# Exploring an antibody interface on adenosylmethionine decarboxylase

The surface this antibody Fv covered was a patch of helices and neighbouring strands on adenosylmethionine decarboxylase from the Bacteroidota/Chlorobiota group. It mixed charged side chains with aromatic and aliphatic ones. All structures and binding changes described here came from computation, and none was measured at the bench.

Target sequence: MMNKYSLIFEMCHCKKHNLYDNQLVEKLFTDMLKSSGFTVITTMKHDFEPQGLTFVAILSESHALVHSYPEENRLSIDIYTCSDPDKLENFIELATHEFEPEKYFFKVLDRNRLVDE

Starting binder: VH: DVQLQESGPSLVKPSQTLSLTCSVTGDSITKGFWSWIRKFPGNRLEYMGYVDYKGGSNYNPSLKSRISITRDTSKNQYYLDLNSVTTEDTATYYCANNAMYYWGQGTLVTVSA VL: DIVLTQSPATLSVTPGNSVSLSCRASQSVQSGVHWYQQKSHESPRLLIKFADILNSGIPSRFSGSGSGTDFTLSINSVETEDFGMYFCQQSNRNSTTFGGGTKLEIK

Binder residues carry H: for the heavy chain or L: for the light chain, and residues without a prefix belong to the target. Numbering runs sequentially along each chain and follows no antibody scheme.

At the start, the heavy chain lay across the target's helices. H:F33 rested against E93 and L94, H:Y53 against S35 and L94, and H:Y101 against D86. The light chain reached the strands, with L:F50 spanning helical E89 and strand residues F106 and V108. Each mutant carried one swap and was compared with the parent sequence, meaning the best design up to that point.

## 1. L:R93I

With L:R93I engineered into the binder, the target was predicted to find it an essentially unchanged partner. The arginine, in CDR-L3, had sat near target K15, placing like charges together. Isoleucine removed that pairing and lay against target H97. Relieving a repulsion might have been expected to help, but the contacts did not reveal why no benefit followed. The parent sequence was kept.

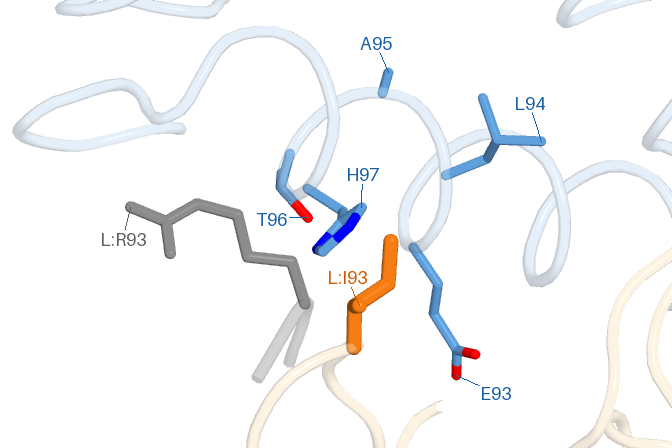
L:R93I near target E93, T96 and H97, with the old binder overlaid on the new pose; in all close-ups the old side chain is gray, the new one orange and target residues blue. Dashes in these pictures mark polar contacts in a single prediction; only those that persist from model to model count as bonds in the text.

## 2. L:R93P

For the L:R93P variant, binding was expected to increase relative to the parent sequence. Proline also removed the charge near target K15, but it settled against T96 and Y104, where a helix adjoins a strand. Elsewhere, H:Y101 gained a hydrogen bond to target E89.

Since isoleucine had removed the same charge without benefit, proline's compact shape or its restraint of the loop backbone probably mattered. This mutant became the parent sequence.

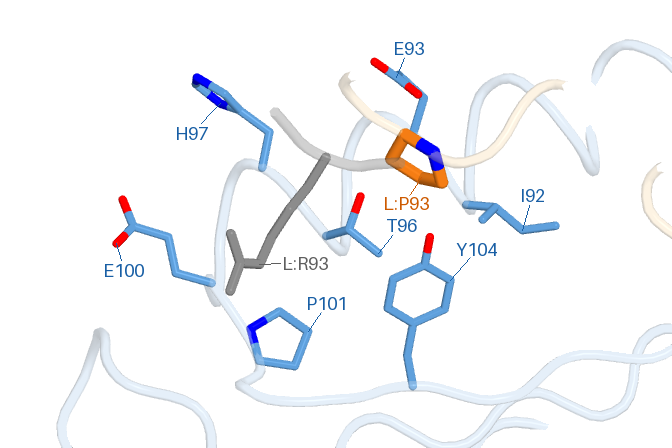
L:R93P among target residues including T96, H97 and Y104.

## 3. H:K31R

Against the parent sequence, H:K31R likely tied on binding. The CDR-H1 lysine had only grazed target S35, whereas arginine leaned on S35 and the loop residue G37. Meanwhile, H:F33 lost its contact with target N90. The swap kept the positive charge and formed no salt bridge, and the small gain and loss may have cancelled. Lysine stayed.

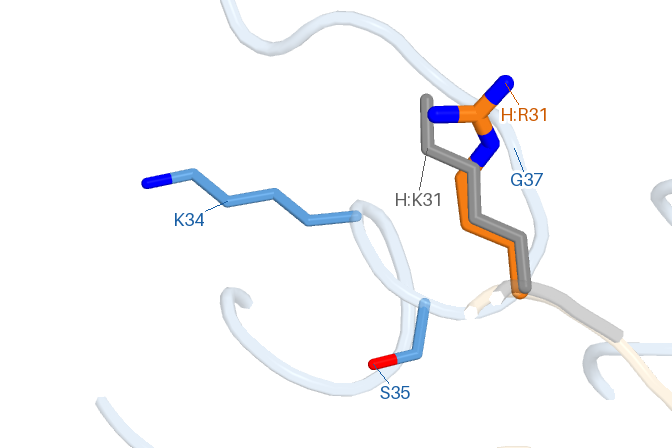
H:K31R beside target K34, S35 and G37.

## 4. L:G32I

Mutant L:G32I showed enhanced binding in the prediction. Glycine at this CDR-L1 position had made no lasting contact, while isoleucine reached target E89 and F106. A branched hydrocarbon suits both an aromatic ring and the carbon stem of a glutamate, so it plausibly filled unused space.

The polar contacts around it also rearranged. Framework residue L:K49 gave up its salt bridge with target E89, instead hydrogen bonding to Y5 and touching P85, while L:H34 gained a hydrogen bond to E89. The swap joined L:R93P in the parent sequence.

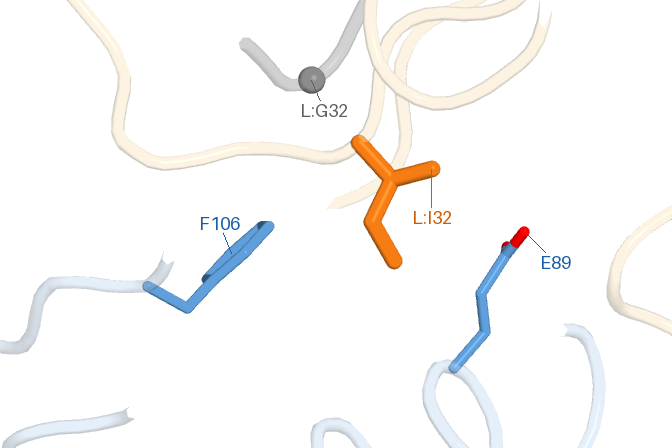
L:G32I with target E89 and F106.

## 5. H:N58R

Once H:N58R was introduced, the target was predicted to find the binder a tighter partner. The short CDR-H2 asparagine had scarcely reached target H97. Arginine lay against that histidine and hydrogen bonded to it, and H:Y50 gained contact with target E93.

Arginine's length and flat, hydrogen-donating tip probably let it span a gap that asparagine could not. The swap was carried forward with L:R93P and L:G32I.

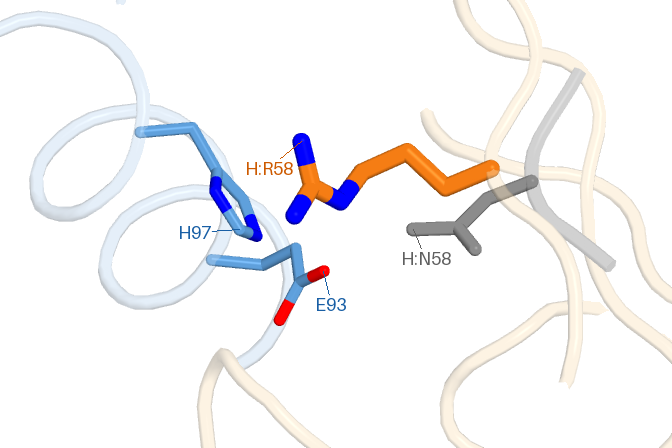
H:N58R with target E93 and H97.

## 6. H:Y101T

In the H:Y101T variant, binding was expected to fall sharply relative to the parent sequence. The CDR-H3 tyrosine had covered target P85 and D86 while hydrogen bonding to E89. Threonine touched and hydrogen bonded to D86 but no longer reached the other two.

Losses spread through the heavy chain: H:N97 lost its hydrogen bond to target D86, H:K31 left G37, and H:F33 left N90. This suggested that the tyrosine helped seat the whole chain, and it was retained.

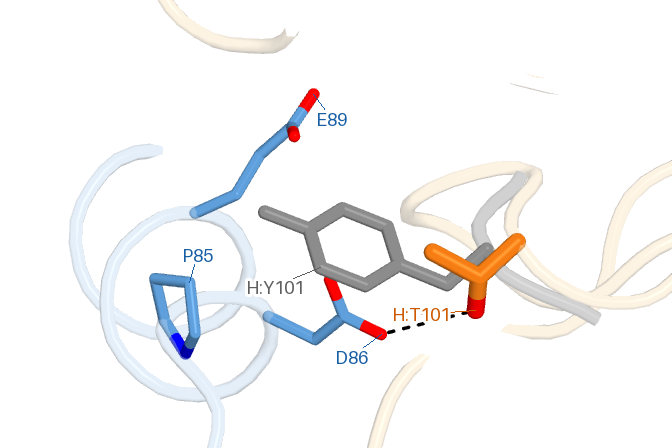
H:Y101T with target P85, D86 and E89.

## 7. H:F33I

Set against the parent sequence, H:F33I likely drew level on binding. Isoleucine in CDR-H1 met the same helical residues as phenylalanine had, target N90, E93 and L94, and H:Y101 added a contact with D84. This spot apparently accepted nonpolar bulk without needing an aromatic ring. With no clear advantage, the swap was not adopted.

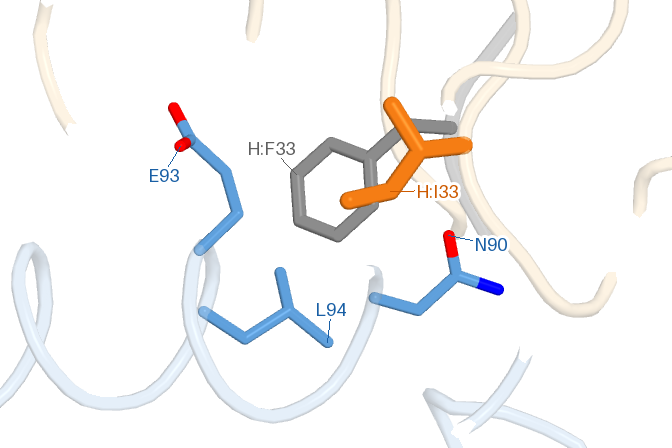
H:F33I against target N90, E93 and L94.

## 8. L:F50G

Mutant L:F50G had diminished predicted binding. The CDR-L2 phenylalanine had joined helix and strand by resting on target P85, E89, F106 and V108. With the ring gone, the binder was modelled in a different pose, where the glycine merely brushed target L24 and K27. The ring therefore seemed to help fix the binder's position, and the parent sequence stood.

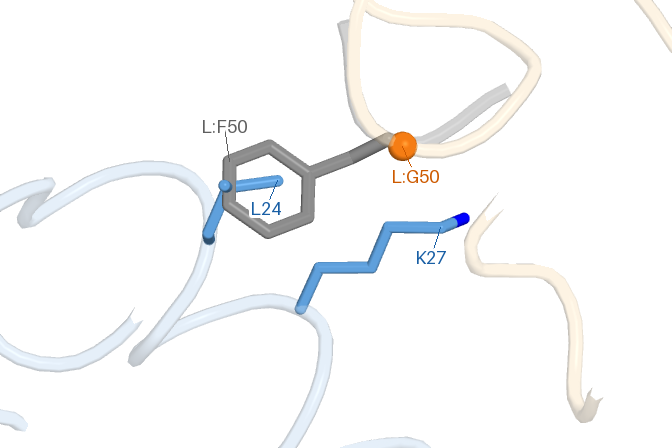
L:F50G with target L24 and K27, the old binder overlaid on the new pose.

## 9. H:Y101L

With H:Y101L built in, the target was predicted to find the binder a much looser partner. Leucine gave up the tyrosine's hold on target P85, D86 and E89 and only skimmed D84. The H:N97 bond to D86 and the H:K31 contact with G37 disappeared again, and H:A99 came away from E89.

Leucine has neither a flat ring nor a polar tip, so greasy bulk alone seemed a poor match for this acidic patch. The swap was discarded.

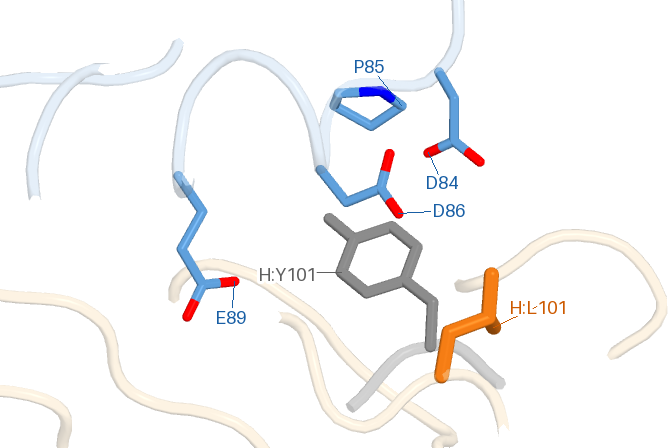
H:Y101L with target D84, P85, D86 and E89.

## 10. H:Y101H

For the H:Y101H variant, binding was expected to drop far below that of the parent sequence. Histidine hydrogen bonded to target D86, and L:K49 formed a salt bridge with the same residue. However, position 101 no longer held P85 or E89, and the supporting contacts of H:K31, H:F33 and H:N97 were lost just as with threonine.

Even a polar ring did not substitute. Tyrosine, which stayed, probably suited the site because it could both cover the proline and reach E89 with its hydroxyl.

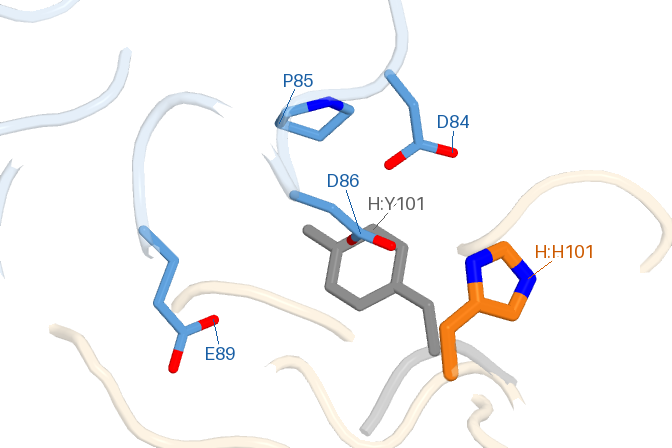
H:Y101H with target D84, P85, D86 and E89.

## 11. L:Q30W

Against the parent sequence, L:Q30W likely lost on binding by a wide margin. The CDR-L1 glutamine had by now only light contact with target strand residues Y104, F105 and F106. Tryptophan rested on F105, L:S31 gained contact with F106, and H:Y101 with D84, while H:Y50 lost target E93.

These contacts did not account well for so large a decline, though the bulky ring may have shifted the binder's seating. Glutamine was kept.

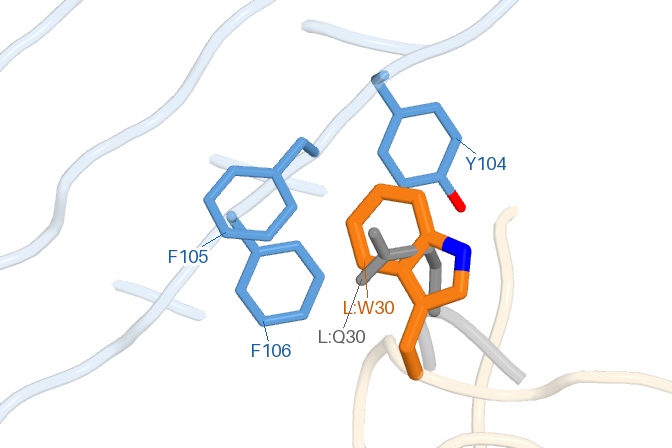
L:Q30W beside target Y104, F105 and F106.

## 12. L:F50Y

Mutant L:F50Y had greatly diminished binding in the model. Tyrosine kept contact with target P85, E89 and V108 and added hydrogen bonds to E89 and the P85 backbone. Yet it lost F106, H:Y101 lost its own bond to E89 while picking up D84, and H:Y50 left E93.

The added hydroxyl may have pulled the ring off F106 and competed with H:Y101 for the glutamate. New hydrogen bonds can come at the cost of better ones, and phenylalanine remained.

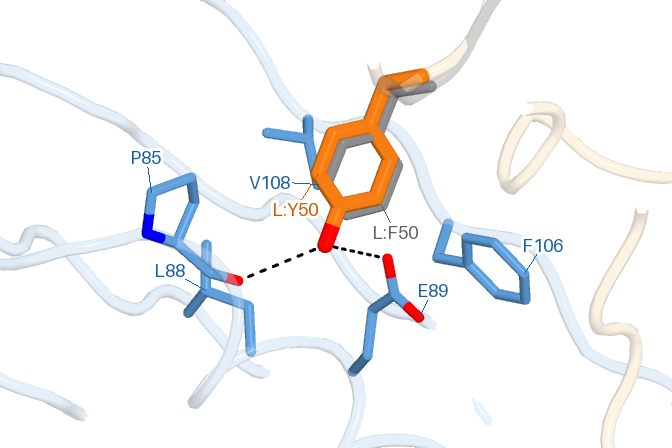
L:F50Y among target P85, L88, E89, F106 and V108.

## 13. L:Q30Y

Given L:Q30Y, the target was predicted to find the binder a looser partner. Where glutamine had skirted target Y104, F105 and F106, tyrosine only grazed F106. L:H34 gained packing against target E89 and H:Y101 against D84, but H:Y50 again lost E93.

Both aromatic swaps at this position disturbed that heavy-chain contact, hinting that a slim, flexible side chain fitted the overall pose more easily. The parent sequence was unchanged.

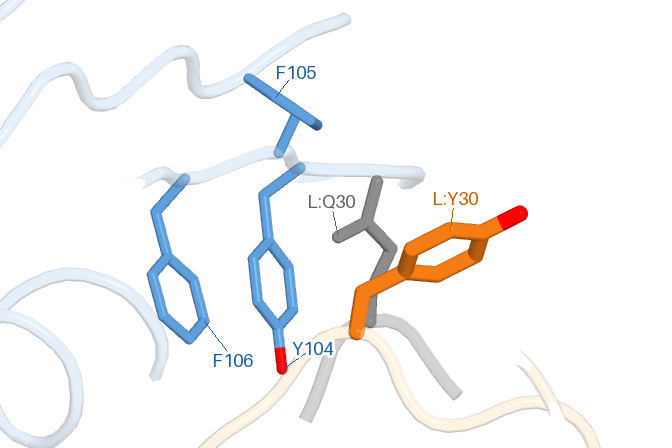
L:Q30Y beside target Y104, F105 and F106.

## 14. L:D52P

In the L:D52P variant, binding was expected to decrease relative to the parent sequence. The CDR-L2 aspartate, which had formed a salt bridge with target K107 in the starting design, now lay only loosely against K107 and R113. Proline kept just a glancing contact with R113.

Such faint contacts explained little, but the swap may have removed a useful attraction to these basic residues or strained the loop. It was not kept.

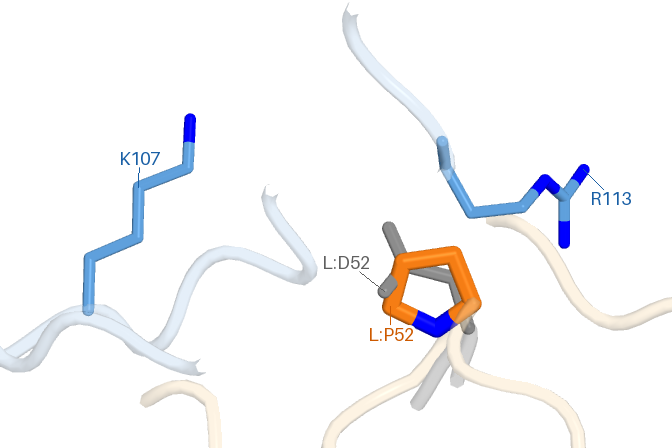
L:D52P near target K107 and R113.

## 15. H:R58T

Compared with the parent sequence, H:R58T likely lost on binding. Threonine made no lasting target contact, giving up both the packing and the hydrogen bond that arginine had with H97. H:Y50 took up a hydrogen bond to H97, but L:F50 lost target P85. Like asparagine, threonine seemed too short for the gap, and arginine was retained.

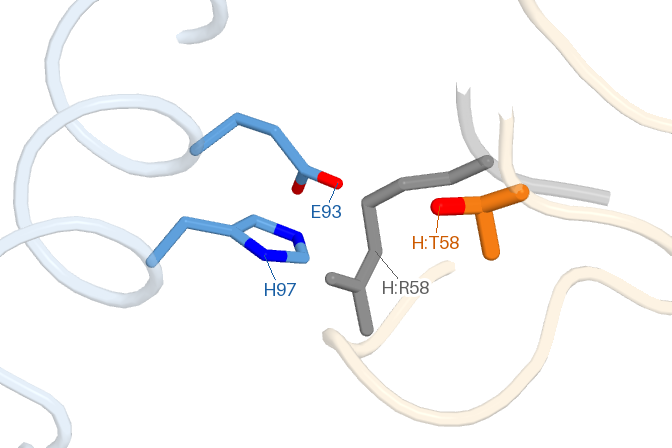
H:R58T with target E93 and H97.

## 16. L:P93L

Mutant L:P93L showed reduced predicted binding. Leucine still touched target T96 and Y104 but lacked the backbone hydrogen bond to H97 that the proline had by then acquired. Across the interface, H:Y50 lost contact with E93, H:R58 lost its packing on H97, and H:Y101 lost its bond to E89.

As with isoleucine, nonpolar character was not enough. Proline, which stayed, probably held CDR-L3 in a shape that let both chains sit well.

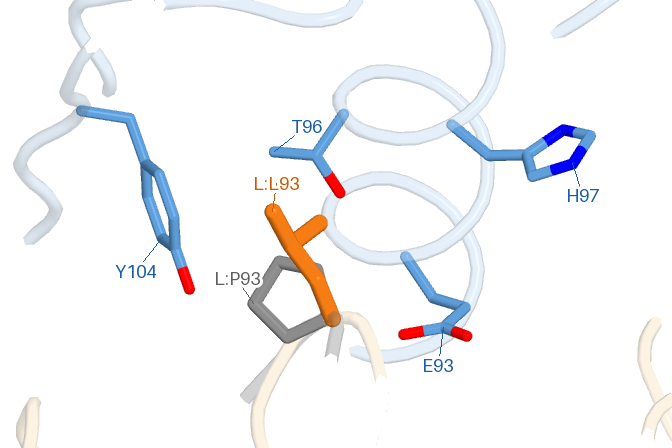
L:P93L with target E93, T96, H97 and Y104.

## The final design

The best design combined L:R93P, L:G32I and H:N58R. It was predicted to bind far better than the starting antibody, although confidence in its modelled interface was only moderate.

Final binder: VH: DVQLQESGPSLVKPSQTLSLTCSVTGDSITKGFWSWIRKFPGNRLEYMGYVDYKGGSRYNPSLKSRISITRDTSKNQYYLDLNSVTTEDTATYYCANNAMYYWGQGTLVTVSA VL: DIVLTQSPATLSVTPGNSVSLSCRASQSVQSIVHWYQQKSHESPRLLIKFADILNSGIPSRFSGSGSGTDFTLSINSVETEDFGMYFCQQSNPNSTTFGGGTKLEIK

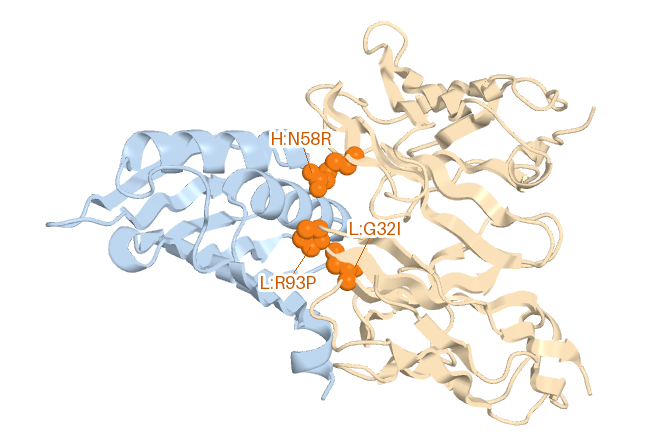
The whole final complex, with the target in pale blue, the binder in pale orange and side chains that differ from the start as orange spheres.

## What this target wants from a binder

The predictions favored a close fit around target P85, D86 and E89 and the adjoining strand residues F106 and V108. That meant tyrosine at H:101 to cover the proline and bond to E89, phenylalanine at L:50 to span helix and strand, and a branched hydrophobe such as isoleucine at L:32. Around target T96, H97 and Y104, they favored proline at L:93 and the long reach of arginine at H:58. There was more freedom at H:33, where phenylalanine and isoleucine fared alike, and at H:31, which accepted lysine or arginine.

The predictions argued against smaller replacements for H:Y101, removing the ring of L:F50 or adding a hydroxyl to it, large aromatics at L:30, proline at L:52, short side chains at H:58, and leucine in place of L:P93. A new local contact was not enough on its own, and the favored swaps were those that also brought neighbouring binder residues onto the target.